# Mutating a minibinder against an NTF2 family protein

## The starting design

The starting design is a 70-residue minibinder, and its target is a nuclear transport factor 2 family protein from Actinomycetota, possibly a single domain of it.

Target sequence: MTAEESTTPDLVELTRRSSEAEDIDTALSFYAPDAVWDASPWGMGIFEGHTGIRAFFEDWSGSYDGIEWTAEEILDLGNGVTFAVILQKGRVARSSSSARLRYAAVAVWRDGLITRNTTYTDINKARAAAERLAEERG

Starting binder: GLEFEIEFGGEEISLNSLSALEQVAEKFKDDPAAAPFIRKYKKIKEEGVVNPSDLIKLILAAVRLVEKNQ

All structures and outcomes here are computed predictions that no experiment has checked.

The binder's first strand and the loop before it lie alongside a target strand, with Glu3, Glu5 and Glu7 forming backbone hydrogen bonds to target Arg102, Arg100 and Ser98. The binder's third helix runs from target Trp42, past Tyr64 and Val92, to the target loop spanning Ala93 to Ser97.

Each variant is built on the incumbent, the best design so far, and compared with it. Mutations always refer to the binder.

## Strand 1 and the charged contacts

The first variant is Phe4Tyr + Ile6Lys + Arg64Glu + Glu67Lys. On strand 1, Phe4 rests against target Ala99 and Leu101, and Ile6 against Ala99. On helix 3, Arg64 hydrogen-bonds to the backbone of target Ala93 and lies along Arg94, while Glu67 hydrogen-bonds to target Ser95 and Ser96. If tested, this variant should come out far behind the incumbent. It has no reliable placement on the target. Added polarity on the strand and reversed charges on the helix are both plausible causes.

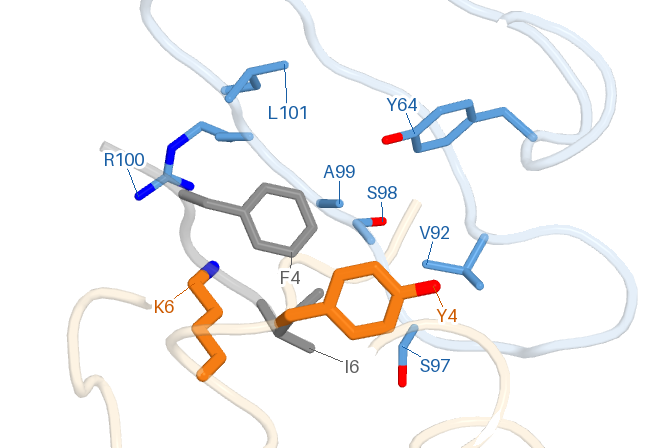
Phe4Tyr and Ile6Lys, overlaid on the earlier design's pose near target Ala99 and Leu101, with old side chains gray, new ones orange and target residues blue. The close-ups each come from a single predicted structure, whose polar contacts are dashed; a bond that most other predictions lack is treated as absent in the text.

Ile6Gln changes only the strand residue that covers target Ala99. The predicted effect on binding is strongly unfavorable. The complex loses its defined arrangement, suggesting that a polar amide is a poor substitute for a branched hydrocarbon against alanine's methyl group.

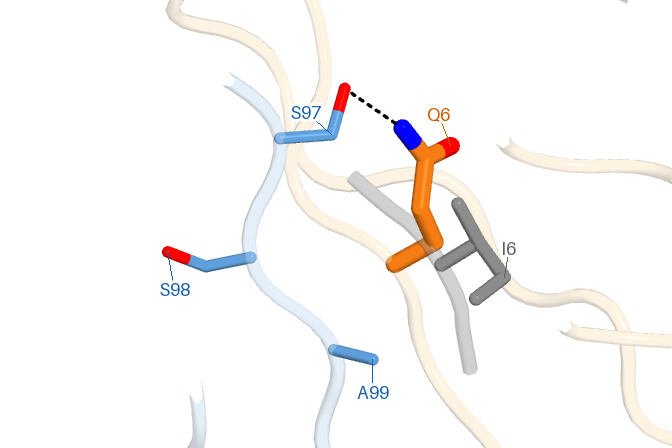
Ile6Gln beside target Ser97, Ser98 and Ala99.

Next is Glu7Gln + Glu12Arg + Lys57Glu + Glu67Lys. Glu7 pairs with the backbone of target Ser98, Glu12 on strand 2 forms a salt bridge with target Arg100, Lys57 on helix 3 forms one with target Asp59, and Glu67 meets the serine loop. The variant likely ranks far below the incumbent as a binder. Its position is unresolved. The reversals at 12 and 57 would put like charges where opposite ones meet, although no mutation can be singled out.

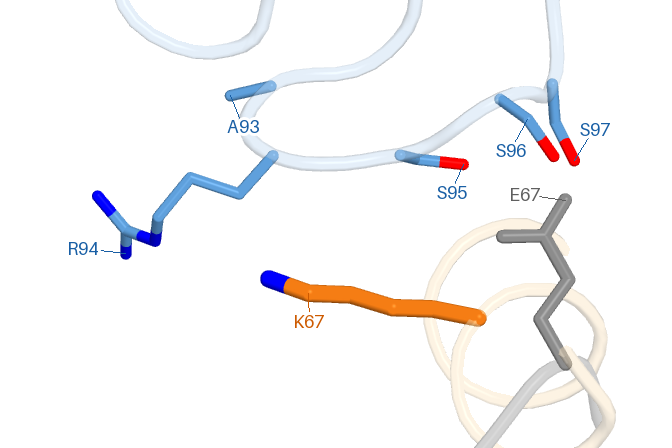
Glu67Lys near the target loop from Ala93 to Ser97.

## The helices and the rim of the interface

Ala20Ser adds a hydroxyl on helix 1, where Ala20 has no persistent contact with the target. Modeling suggests that the binder retains its affinity. Ser20 also stays clear. The salt bridge from Lys57 to target Asp59 disappears, hinting that it contributes little.

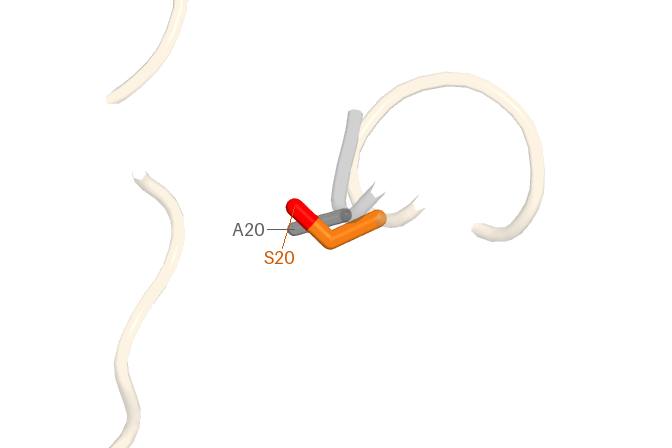
Ala20Ser, with no target residue near enough to draw.

Phe8Ser + Asn51Asp + Leu60Val + Glu67Phe spans the interface. Phe8 on strand 1 grazes target Ser97, the loop residue Asn51 sits against target Gly43, Leu60 on helix 3 covers target Tyr64 and Val92, and Glu67 bonds to the serines. In the prediction, the binder appears to bind much less tightly. No dependable docking emerges. Valine has less reach than leucine and phenylalanine cannot replace glutamate's hydrogen bonds, so either might contribute.

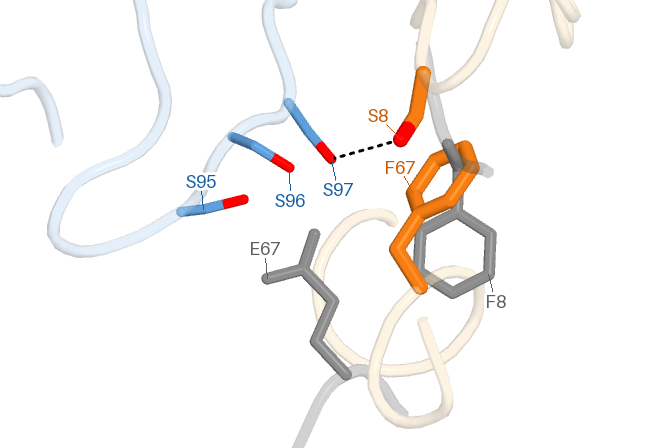
Glu67Phe and Phe8Ser around target Ser95, Ser96 and Ser97.

Glu3Asp + Ser53Asn + Ile56Leu + Leu60Ile is chemically conservative. Glu3 makes a salt bridge with target Arg102. Along helix 3, Ser53 hydrogen-bonds to target Trp42 and touches Met44, Ile56 contacts target Trp42 and Leu101, and Leu60 covers target Tyr64 and Val92. This variant should finish far behind the incumbent in a binding test.

Asp3 bridges both target Arg100 and Arg102, but the helix contacts change: Asn53 meets target Trp60, Leu56 meets Tyr64, and Ile60 keeps only Val92. Leu2 leaves target Trp42, and the Glu12 and Lys57 salt bridges break. Side-chain shape may matter here even when chemical class is preserved.

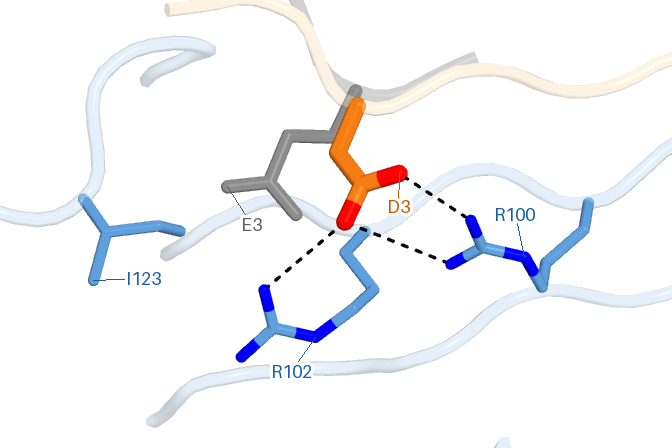
Glu3Asp with target Arg100, Arg102 and Ile123.

Lys68Ala trims a residue near the end of helix 3 that makes no lasting target contact. The computed effect on binding is neutral. Ala68 is likewise uninvolved, and Arg64 stops leaning on target Arg94 at no evident cost.

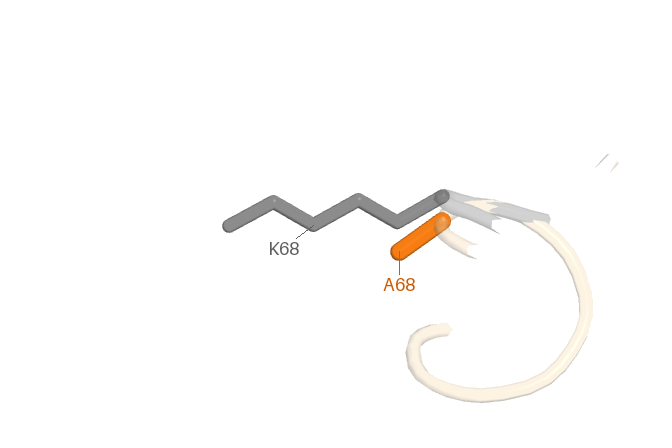
Lys68Ala, with no target residue within drawing range.

In Glu3Gln + Pro52Tyr + Leu60His + Glu67Arg, the original residues supply the salt bridge to target Arg102 (Glu3), contact with target Trp42 and Thr121 (Pro52, early in helix 3), cover for target Tyr64 and Val92 (Leu60), and bonds to the serine loop (Glu67). The binder likely ranks far below the incumbent. It cannot be placed with confidence. Lost acidic groups, extra bulk at 52 and polarity at 60 are all candidate explanations.

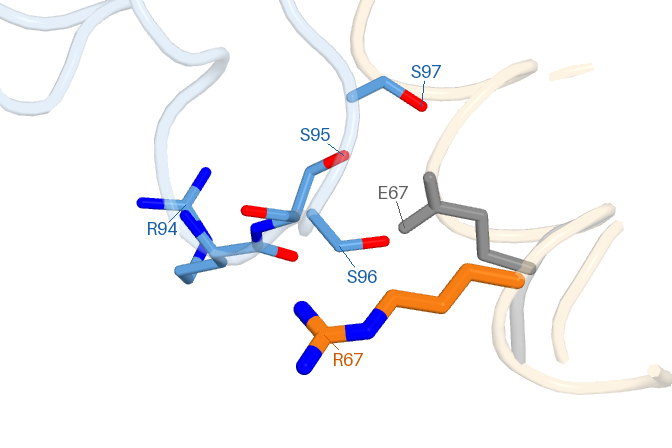
Glu67Arg, superimposed on the earlier design's pose beside target Arg94 through Ser97.

## Contacts along the target strand and serine loop

Glu5Ile replaces a strand residue that has both a backbone hydrogen bond and a salt bridge to target Arg100. Modeling indicates that affinity is about unchanged. Ile5 keeps the backbone bond and lies against the arginine. Nonpolar contact may offset the lost charge pair, or that pair may add little.

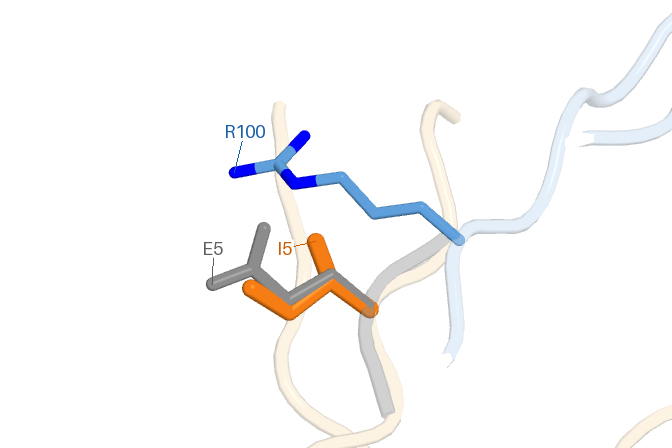
Glu5Ile next to target Arg100.

Arg64Ala removes the side chain that reaches the backbone of target Ala93 and sits close to the similarly charged Arg94. The modeled binder appears to hold the target less tightly. Ala64 makes no sustained contact, so arginine's reach and hydrogen bonding seem to outweigh any repulsion.

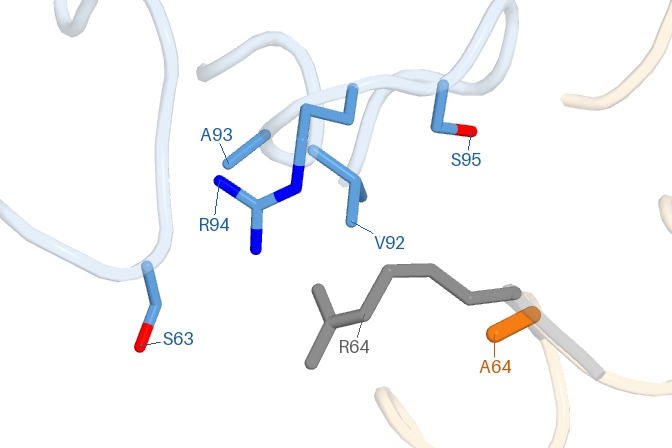
Arg64Ala near target Val92, Ala93 and Arg94.

Gly1Tyr + Glu3Tyr + Pro52His + Arg64Tyr introduces aromatic rings. Gly1 brushes target Thr121 and Asp122, Glu3 pairs with target Arg102, Pro52 sits against target Trp42 and Thr121, and Arg64 bonds to target Ala93. If tested, the variant should fall far behind the incumbent. The binding geometry is uncertain. Losing Arg64 probably contributes, given the alanine result, and the rings may add crowding.

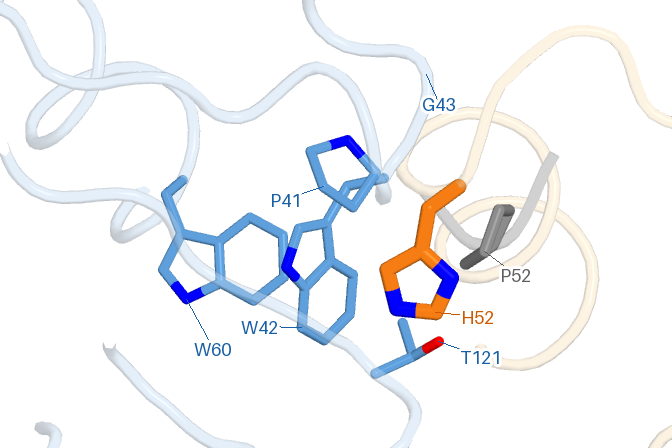
Pro52His, laid over the earlier design's pose near target Trp42, Trp60 and Thr121.

Arg64Asp puts a negative charge at the position that bonds to target Ala93 and neighbors the positive Arg94. The prediction for binding is strongly unfavorable. No trustworthy pose remains, despite the apparent charge match. Like alanine, aspartate is short and cannot donate a side-chain hydrogen bond to a backbone carbonyl. Its charge may also repel that oxygen, which could explain the larger loss.

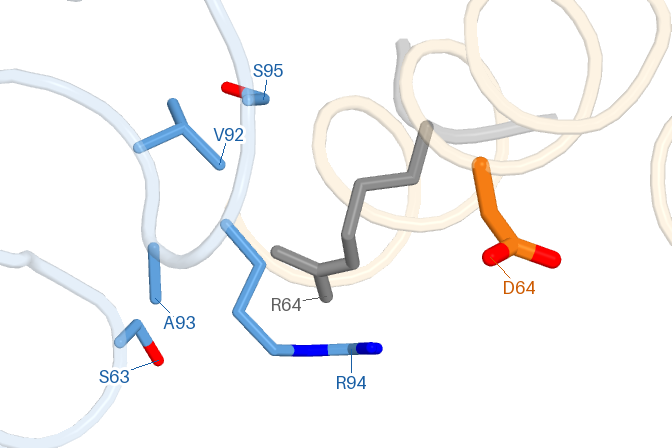
Arg64Asp facing target Ala93, Arg94 and Ser95.

Ile6Met returns to the strand contact with target Ala99. The binder likely ranks below the incumbent. Met6 still touches Ala99, but binder Leu60 loses target Tyr64. Together with the glutamine result, this suggests that nonpolar character helps and that isoleucine's compact, strand-favoring shape matters too.

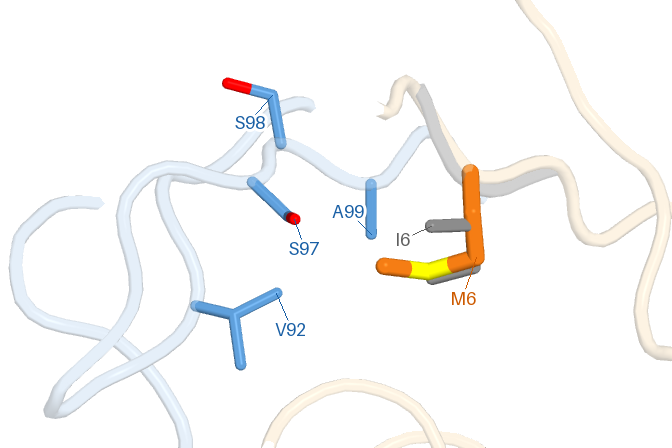
Ile6Met beside target Val92 and Ala99.

## Strand 1 and the target's hydrophobic surface

The next variant is Glu3Asp + Phe4Leu + Pro52Val + Leu60Phe. Glu3 pairs with target Arg102, Phe4 covers target Ala99 and Leu101, Pro52 meets target Trp42 and Thr121, and Leu60 meets target Tyr64 and Val92. Modeling suggests that the binder gains affinity, and this variant becomes the incumbent.

Asp3 preserves the Arg102 contacts, and Leu4 keeps only Leu101. Phe60 spreads across target Ser63, Tyr64, Val92 and Ala99. Val52 touches target Trp42 and Trp60 and forms a backbone hydrogen bond to Trp42, while Ser53 loses its own. Binder Leu2 shifts from target Trp42 and Thr121 to Leu101, Asn51 gains target Met44, and Ile56 gains target Trp60.

Unlike proline, valine has a backbone NH to donate, and the larger residue at 60 may complement the smaller one at 4. Both explanations are plausible, but no variant isolates these mutations.

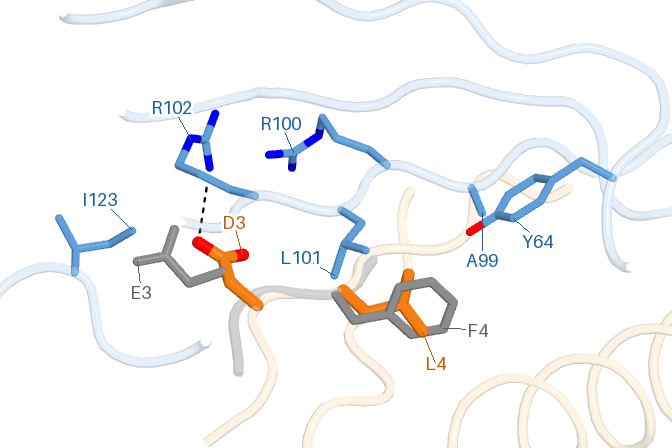
Glu3Asp and Phe4Leu near target Ala99, Arg100, Leu101 and Arg102.

Leu4Val shortens the new incumbent's contact with target Leu101. The binder appears, in the model, to bind less tightly. Val4 only skims target Arg100 and Leu101, so it is probably too short to fill the space.

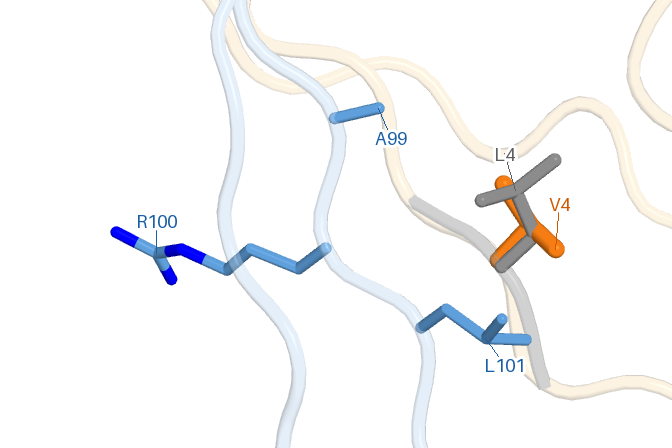
Leu4Val beside target Ala99, Arg100 and Leu101.

Ile6Leu + Glu7Gln + Glu12Tyr + Ile56Phe alters the residues contacting target Ala99, Ser98, Arg100 and Trp60, respectively. In a test, it should trail the incumbent by a wide margin. Phe56 reaches target Trp60 and Leu101, but Leu6, Gln7 and Tyr12 all disengage. Binder Leu2 and Asn51 also lose their contacts. The bulkier helix residue may push the strand away, or the strand mutations may loosen it directly.

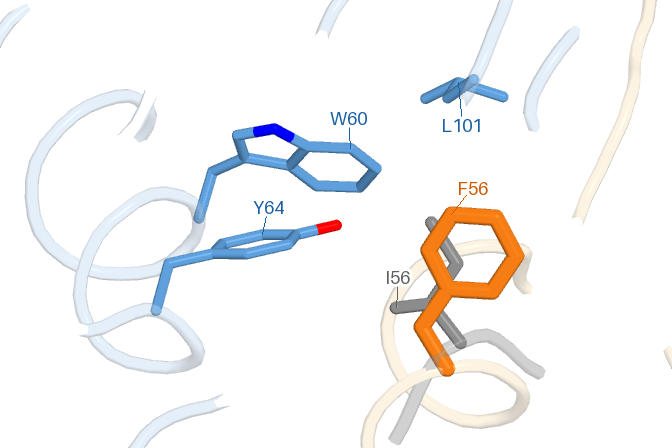
Ile56Phe among target Trp60, Tyr64 and Leu101.

Phe8Val shrinks a strand residue that only grazes target Ser97. The predicted effect on binding is favorable, and the variant becomes the incumbent. Val8 is equally peripheral, and Glu67 loses a hydrogen bond to target Ser95, so the contacts do not explain the gain. Valine's preference for strands may play a part.

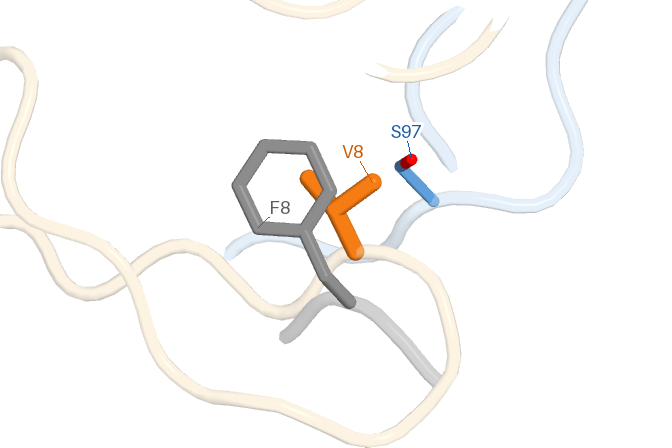
Phe8Val near target Ser97.

Leu4Glu places an acid at the nonpolar contact with target Leu101. The binder likely ranks far below the incumbent. The pose shifts and Glu4 has no stable partner. Binder Leu2 leaves target Leu101, and Asp3 loses its salt bridge to target Arg102, although Glu67 regains its bond to target Ser95. The cost of burying a carboxylate probably displaces this end of the strand.

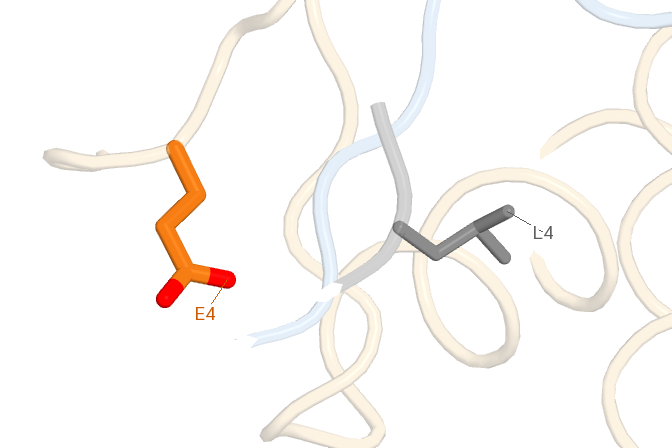
Leu4Glu, with the old binder overlaid on the new pose and no target residue close enough to show.

## What the target wants

The best design carries Glu3Asp + Phe4Leu + Phe8Val + Pro52Val + Leu60Phe. It is predicted to bind far better than the starting design, with a confidently modeled interface.

Final binder: GLDLEIEVGGEEISLNSLSALEQVAEKFKDDPAAAPFIRKYKKIKEEGVVNVSDLIKLIFAAVRLVEKNQ

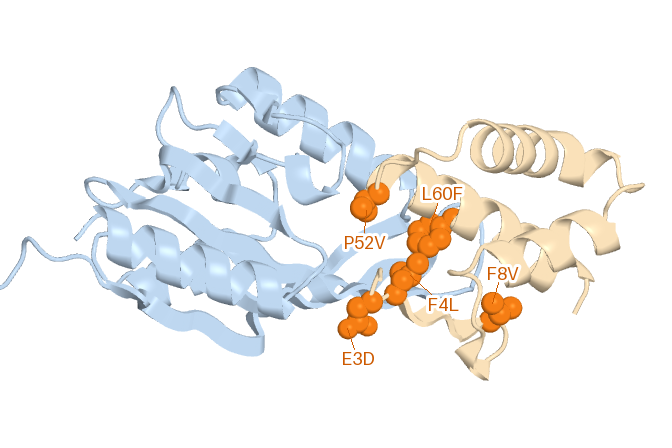
The final complex, with the target pale blue, the binder pale orange and side chains that differ from the start shown as orange spheres.

The predictions favor backbone pairing of binder positions 3, 5 and 7 with target Arg102, Arg100 and Ser98, backed by well-fitted nonpolar side chains. Position 4 prefers leucine to valine or glutamate against target Leu101, and position 6 prefers isoleucine against target Ala99. Valine beats phenylalanine at position 8. Acids at 3 and 12 complement the target arginines, though their individual worth is untested, while position 5 accepts glutamate or isoleucine.

On helix 3, the favored combination sets Val52 and Ile56 against the target's tryptophans and Phe60 over target Tyr64 and Val92. Position 64 wants arginine's long hydrogen-bond donor for the backbone of target Ala93. Glu67 is best kept for the serine loop, though it is only ever changed alongside other residues. Positions 20 and 68 tolerate the substitutions tried.

The predictions argue against polar replacements at 4 and 6, shortening Arg64, and choosing a charge solely to match the nearest charged target residue.